Substitutions in a minibinder designed against a YCII-related protein

The starting design was a 91-residue helical minibinder set against two loops of a YCII-related domain-containing protein from Nocardiaceae. The target sequence may represent a single domain of that protein.

Target: MFVISSTYTRPLERGETVVTEHLAFLDQCYDAGRFIASGPRHPFTGGLIIARGDDENEVRALMGNDPMVREGVAHYDYLHFHPSRAVHPDLVES

Starting design: SKYLEEQKAVMKEAFEEEAKKLSGEERKKARKRYERYRKNLKKIYQAGMWPDIDEEEDISPEEKAAMRRIYERLHEHSLKMAEREAAARRQ

Co-folded model of the target and the binder:
């Protein structure tokens, strides 16, 4: 499982095409069961995503489909971890 | 929180600098809009993005540019705070 941290290179506004496309990308990843939770960080520099996966190269390839990455408005950092405890037992097997 | 208080202080300073560039009538409208955004700053950050400034009614191109410069100063301050936290952890 991964903790994925985003850092925005500039402020983002709701009406931007890249933001609309990014939200659609997030919806697709949630619908595919790839993401557990996500939201803005504190301090507000970007966001944080809790994602399924065992292979960092595969998770990086997935995130490369994010329009924010392709347009250079976000950079992702990755922390790989193995959940040993969770509120839902199915998260421990990842 | 201290972060939100610091952000509101940066936002106030940035607005007062931008307000000096606006006409008296435009400045009054800009101050009302700024106070609404400042009051809602926590909700804006919980949403993870700024409202679309182009959807604001009765806003000049000059005020739009001023608001976007304020967004940039707030983002720069947030990056500096995150960098300070990362640097402290490397000790």
């Amino acid at each position: 499982m991964f903790v994925i941290s985003s850092t925005y290179t500039r402020p983002l506004e709701r009406g931007e095409t890249v933001v609309t496309e990014h939200l659609a990308f997030l919806d697709q990843c949630y619908d595919a069961g790839r993401f557990i939770a996500s939201g803005p960080r504190h301090p507000f520099t970007g966001g944080l995503i809790i994602a399924r996966g065992d292979d960092e190269n595969e998770v990086r390839a997935l995130m490369g489909n994010d329009p924010m990455v392709r347009e250079g408005v976000a950079h992702y950092d990755y922390l790989h971890f193995h959940p040993s405890r969770a509120v839902h037992p199915d998260l421990v097997e990842s | 929180s201290k972060y939100l208080e610091e952000q509101k202080a940066v936002m106030k300073e940035a607005f007062e600098e931008e307000a000096k560039k606006l006409s008296g009538e435009e400045r009054k409208k800009a101050r009302k809009r700024y106070e609404r955004y400042r009051k809602n700053l926590k909700k804006i950050y919980q949403a993870g993005m700024w409202p679309d400034i182009d959807e604001e009614e009765d806003i000049s191109p000059e005020e739009k540019a001023a608001m976007r410069r304020i967004y940039e100063r707030l983002h720069e301050h947030s990056l500096k705070m995150a960098e300070r936290e990362a640097a402290a952890r490397r000790q």

The binder's loop between helices 2 and 3 ran alongside target residues L12 to G15, while helix 3 lay against target Y8, R10, P11 and E13. The other target loop, H42 to T45, met side chains from helices 1, 2 and 3. All structures and effects on binding described here came from computation rather than measurement. Each mutant was compared with the parent sequence, meaning the best design up to that point, and its substitutions were carried forward only where stated.

Mutant 1. L79F enlarged a helix 3 leucine that rested against target T45. The mutant ranked far worse. No reliable binding pose was predicted, possibly because the rigid ring did not fit where the leucine had.

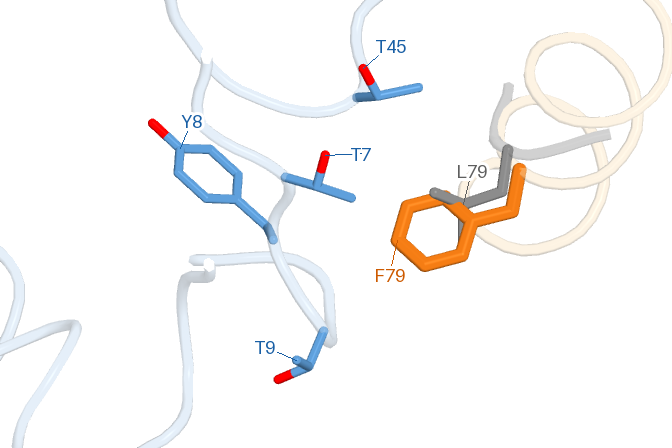
L79F near target T7, Y8, T9 and T45, with the mutant overlaid on the parent's pose (old side chain gray, new orange, target residues blue). Throughout, dashed lines are the polar contacts of just the one model drawn; the discussion ignores those that don't recur across predictions.

Mutant 2. K42A, D52S and H75A were made together. Binder K42, in helix 2, had no stable target contact, and loop residue D52 touched target G15 near the like-charged E13. H75, in helix 3, lay against target Y8, R10 and P11 and hydrogen-bonded to the Y8 backbone. The combination ranked much worse. S52 only grazed the target, and A75 retained just P11. Losing the histidine's interactions was a likely cause, though it was not isolated.

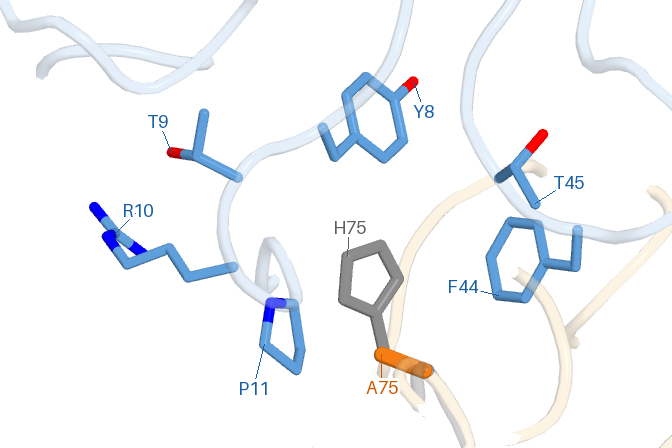
H75A beside target Y8 to P11, F44 and T45.

Mutant 3. Q46R changed a helix 2 residue that grazed target P40, and S60P a loop residue with no stable contact. W50E replaced a loop tryptophan that lay against target L12 and E13 and formed backbone hydrogen bonds with L12 and R14. This mutant ranked far worse. E50 kept those bonds but lost the packing against L12, and binder Y3 and I53 lost hydrogen bonds. Exchanging a large ring for a negative charge beside target E13 may have contributed.

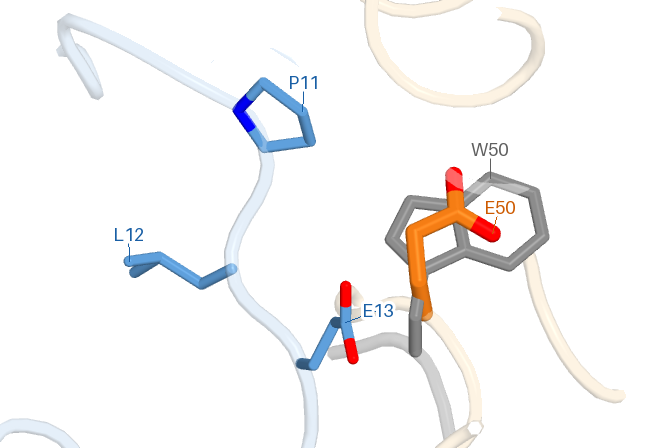
W50E with target P11, L12 and E13.

Mutant 4. P51L replaced a loop proline that had only slight contact with target E13 and R14. The result ranked far below the parent sequence. L51 was equally peripheral, and binder S78 gained a hydrogen bond to the target F44 backbone, so the contacts did not explain the drop. Proline may have held the loop in shape for its neighbor W50.

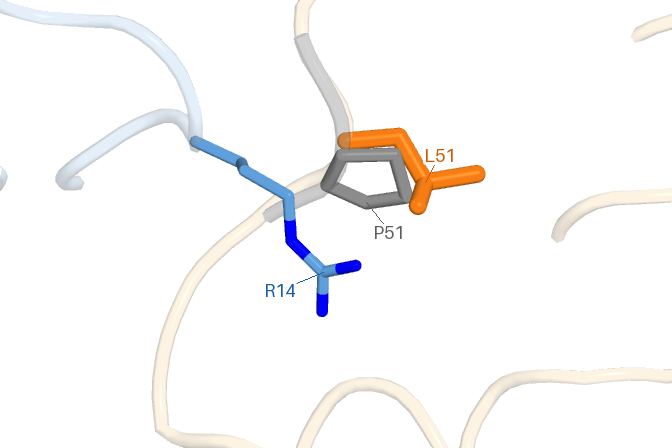
P51L next to target R14.

Mutant 5. R68A removed a helix 3 arginine that lay against target E13 and formed a salt bridge with it. The mutant ranked worse. A68 made no stable contact, and although binder S78 again bonded to the target F44 backbone, this apparently did not make up for the lost charge pair.

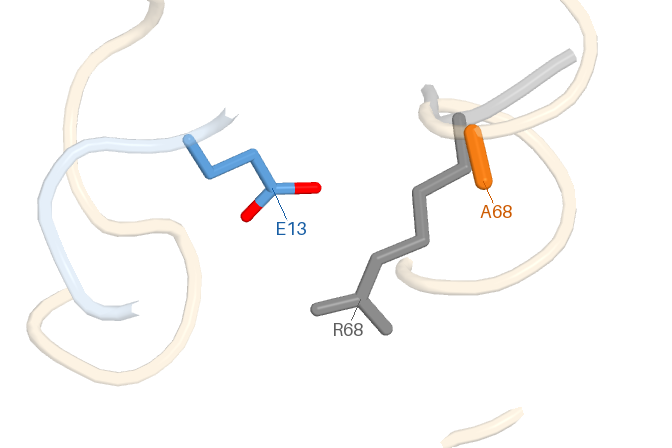
R68A facing target E13.

Mutant 6. Q46D, Y71F and H75M altered the binder glutamine near target P40, a helix 3 tyrosine against target P11 and E13, and the histidine bonded to the target Y8 backbone. Together they ranked far worse. The prediction gave no dependable pose. Methionine cannot reproduce the histidine's hydrogen bond, which offered one explanation, but the substitutions could not be separated.

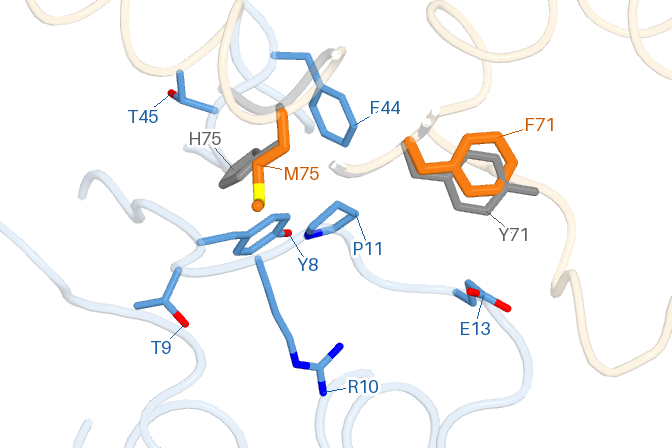
H75M and Y71F near target Y8 to P11, E13, F44 and T45, with the mutant overlaid on the parent's pose.

Mutant 7. E72Q neutralized a helix 3 glutamate that touched target P11. It ranked better and became the parent sequence. Q72 made the same contact, so packing did not account for the gain. A neutral amide may have been easier to place against the nonpolar proline, on a loop that also carried the acidic E13.

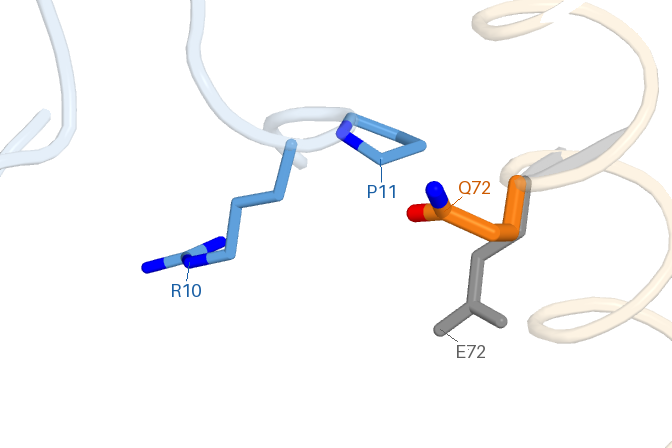
E72Q with target R10 and P11.

Mutant 8. M49Y, P51G and D52Y all fell in the binder loop, where M49 touched target R14 and V19, P51 was peripheral and D52 met target G15. The mutant ranked much worse. Y49 additionally reached target L12 and Y52 lay against R14, while G51 had no stable contact. As in mutant 4, loss of the proline may have loosened the loop, although either tyrosine could also have been responsible.

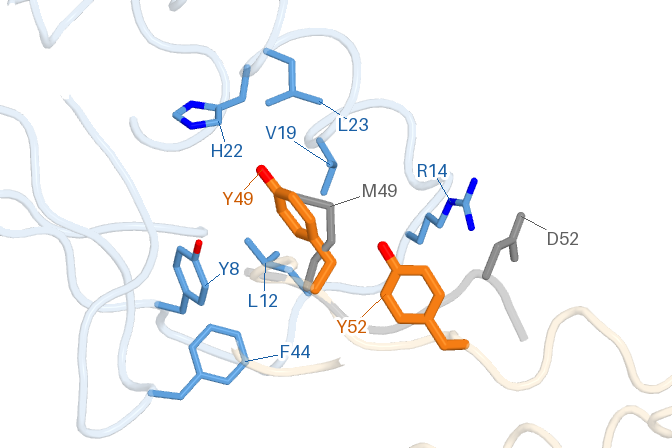
M49Y and D52Y among target Y8, L12, R14, V19, H22, L23 and F44.

Mutant 9. A47T enlarged a helix 2 alanine that just reached target R14. This single substitution ranked far worse. T47 touched and hydrogen-bonded to R14, but binder M49 lost contact with that arginine, Y3 lost its bond to the target F44 backbone, and E85 left target P43. The branched side chain seemed to gain a local bond at the expense of the wider fit.

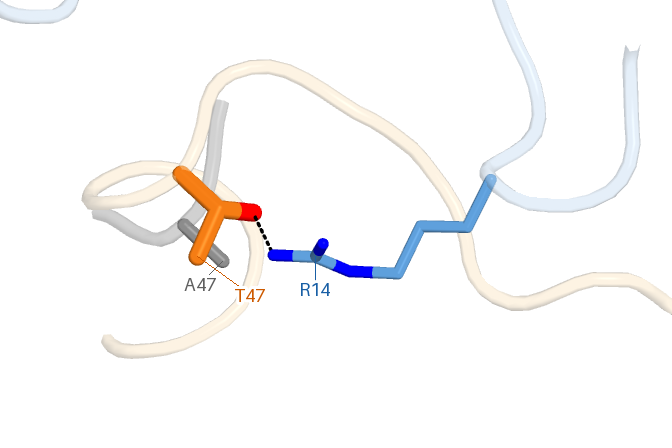
A47T beside target R14.

Mutant 10. Y45F removed the hydroxyl from a helix 2 tyrosine against target F44, and L79F again replaced the leucine on target T45. The pair ranked far worse. The pose shifted: binder F45 still met target F44, but F79 had no stable contact, and binder Y3 and I53 lost hydrogen bonds. Given mutant 1, L79F was the likelier cause.

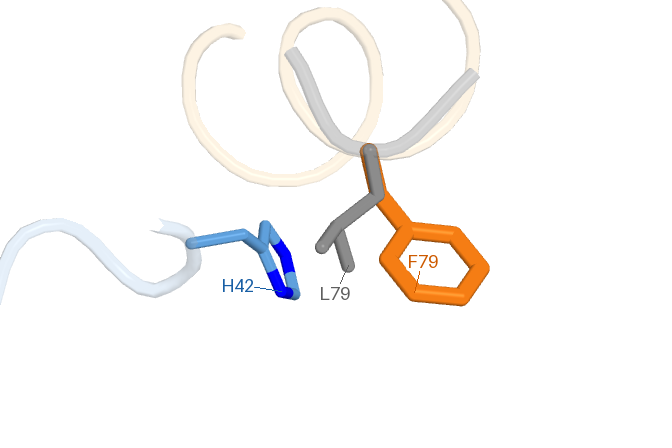
L79F and target H42, with the parent binder overlaid on the new pose.

Mutant 11. Y45H, Y71F and M81V changed the binder tyrosine on target F44, the tyrosine on target P11 and E13, and a helix 3 methionine on target P43. The mutant ranked better, and all three were carried forward. Each new residue kept its predecessor's partners. Binder I44 and W50 gained contact with target F44, and I53 traded its hydrogen bond to E13 for packing, while E85 left P43. Closer nonpolar packing may have helped, but no single substitution could be credited.

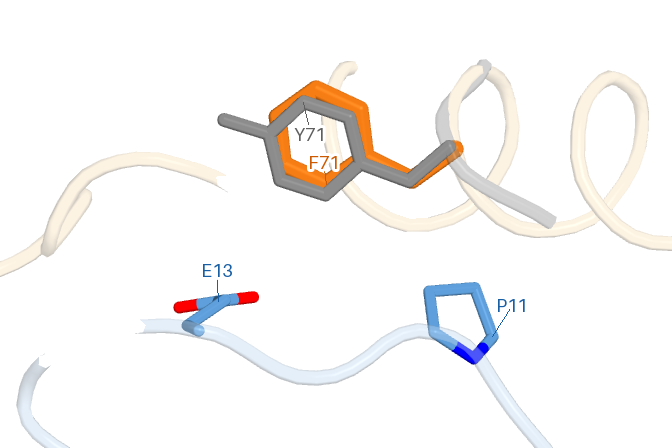
Y71F against target P11 and E13.

Mutant 12. M49F replaced the loop methionine on target R14 and V19, and A82Q a helix 3 alanine on target P43. Ranking better, this mutant became the parent sequence. F49 reached target Y8, L12 and M68 as well as R14 and V19, apparently filling a largely hydrophobic pocket. Q82 hydrogen-bonded to target T7, R41 and T45, and binder A47 gained a backbone bond to R14. Either substitution could have supplied the gain. The tyrosine at position 49 in mutant 8 differed in both its hydroxyl and its accompanying substitutions.

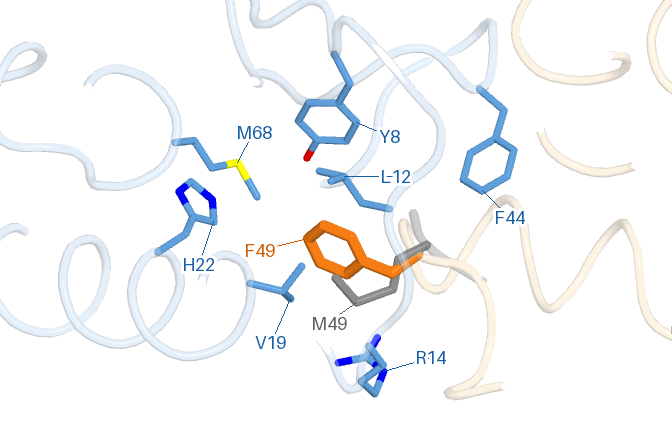
M49F among target Y8, L12, R14, V19, H22, F44 and M68.

Mutant 13. S78L enlarged a helix 3 serine at the fringe of target P43, F44 and T45. It ranked far worse. L78 pressed against P43 and F44, but binder Y3 and A47 lost their hydrogen bonds and I44 lost contact with target F44. The leucine probably took up room that the surrounding interface needed.

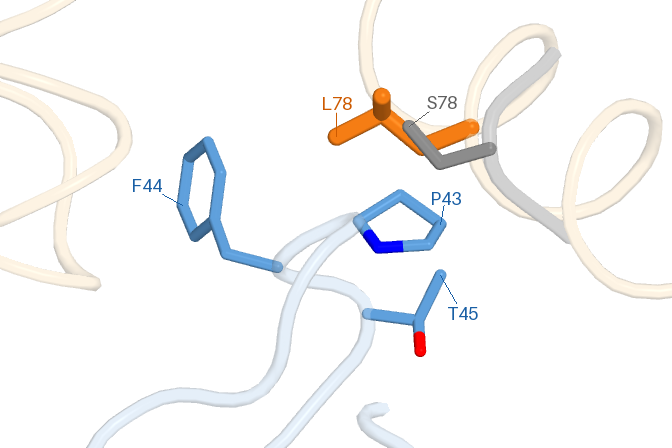
S78L with target P43, F44 and T45.

Mutant 14. D52Q removed the binder loop charge that sat close to target E13 while touching G15. The ranking was essentially unchanged, and D52 was retained. Q52 only brushed E13, R14 and G15. Either the repulsion mattered little, or its relief was offset by the looser contact.

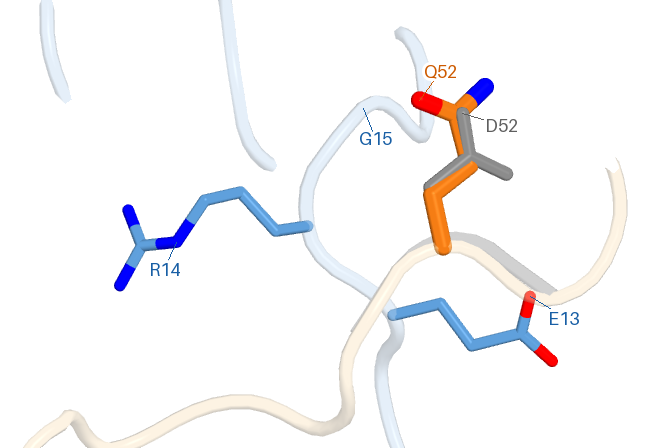
D52Q near target E13, R14 and G15.

Mutant 15. Y3L replaced a helix 1 tyrosine that lay against target H42 and P43 and bonded to the F44 backbone. H75V replaced the histidine on target Y8, R10 and P11. The mutant ranked much worse. L3 kept only P43 and V75 only P11, and binder A47, V81 and Q82 also lost interactions. Neither aliphatic side chain could hydrogen-bond to the target backbone, a plausible reason for the drop.

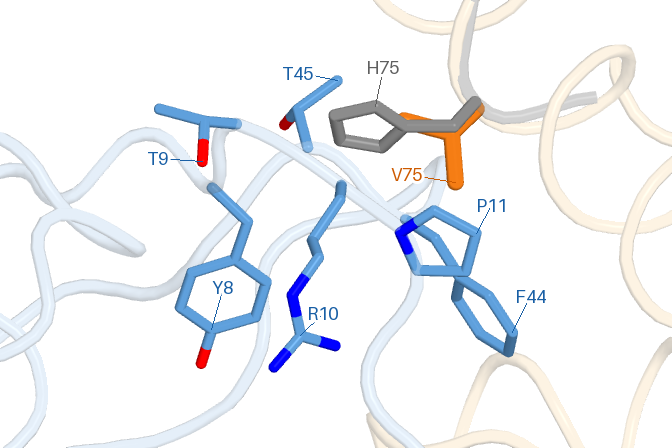
H75V beside target Y8 to P11, F44 and T45.

Mutant 16. G48F added a ring to a loop glycine that lightly touched target Y8, P40 and F44. W50G removed the tryptophan side chain that now spanned target P11, L12, E13 and F44. These substitutions ranked far worse. No credible pose emerged. Crowding at position 48, loss of the tryptophan's packing, or both could have been responsible.

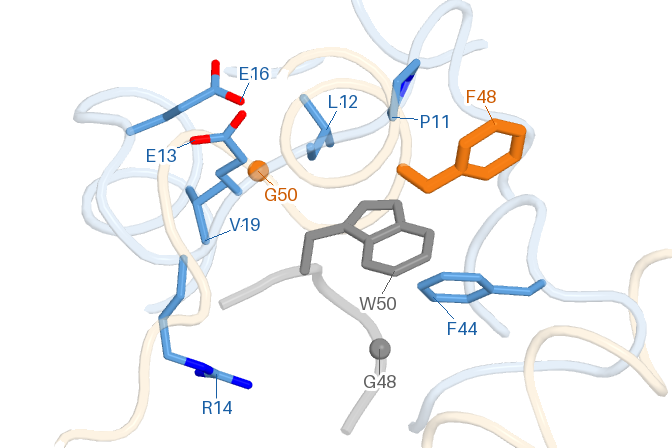
W50G and G48F near target P11 to R14, E16, V19 and F44, with the mutant overlaid on the parent's pose.

Mutant 17. H45Y restored the original tyrosine in place of the helix 2 histidine on target F44. It ranked about level with the parent sequence, which was retained. Y45 still met F44, although binder I44, W50 and F71 each lost a contact. Either ring appeared adequate, suggesting that the gain in mutant 11 owed more to Y71F or M81V.

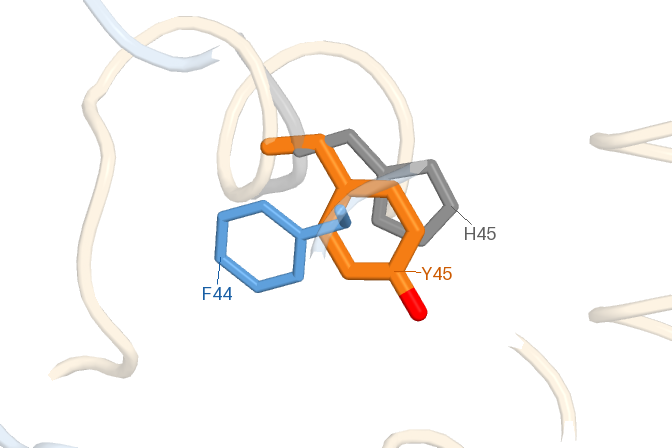
H45Y against target F44.

Mutant 18. Y3G removed the binder tyrosine on target H42, P43 and F44. F71Y and Q72H changed the helix 3 residues on target P11, of which F71 also met E13. The mutant ranked worse. Y71 and H72 kept the same partners, but G3 had no stable contact, binder I53 left target E13, and E85 lost a hydrogen bond to target H42. Loss of Y3 was the most visible change, though its effect was not isolated.

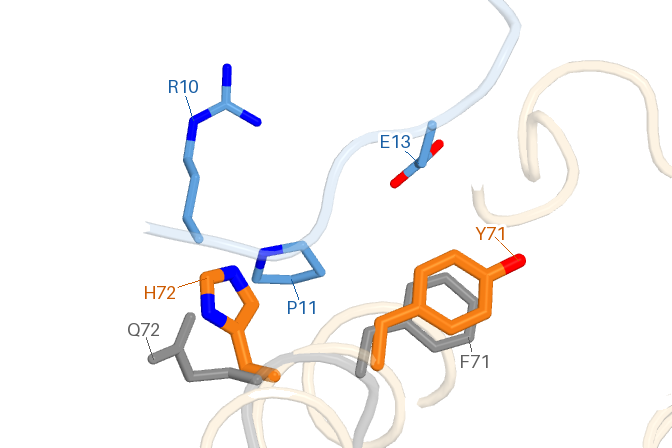
F71Y and Q72H with target R10, P11 and E13.

The best design overall was mutant 12, which carried Y45H, M49F, Y71F, E72Q, M81V and A82Q. It ranked far better than the starting design, and its interface was predicted with confidence.

Final design: SKYLEEQKAVMKEAFEEEAKKLSGEERKKARKRYERYRKNLKKIHQAGFWPDIDEEEDISPEEKAAMRRIFQRLHEHSLKVQEREAAARRQ

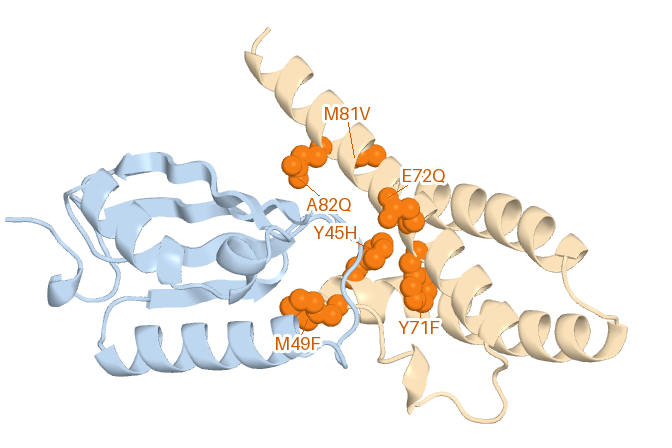
The final complex, with the target pale blue, the binder pale orange and side chains that differ from the start as orange spheres.

The predictions favored a binder that held both target loops. Along target Y8 to R14, they favored tryptophan at binder position 50, histidine at 75 to bond with the Y8 backbone, arginine at 68 to pair with E13, and neutral glutamine at 72 against P11. Phenylalanines at 49, in the pocket lined by target L12, V19 and M68, and at 71, against P11, belonged to improved designs. Along target R41 to T45, the favored design used tyrosine at binder position 3 and glutamine at 82 for hydrogen bonds, with leucine at 79, valine at 81 and histidine or tyrosine at 45 for packing. Support for positions 3, 49, 50, 71, 75, 81 and 82 came only from combined substitutions.

The predictions disfavored replacing binder P51, removing the salt bridge to target E13, and adding bulk at A47, S78 or L79, whereas removing the charge at 52 made little difference. Even a new hydrogen bond or nonpolar contact came with a worse ranking when it displaced existing interactions with the two target loops.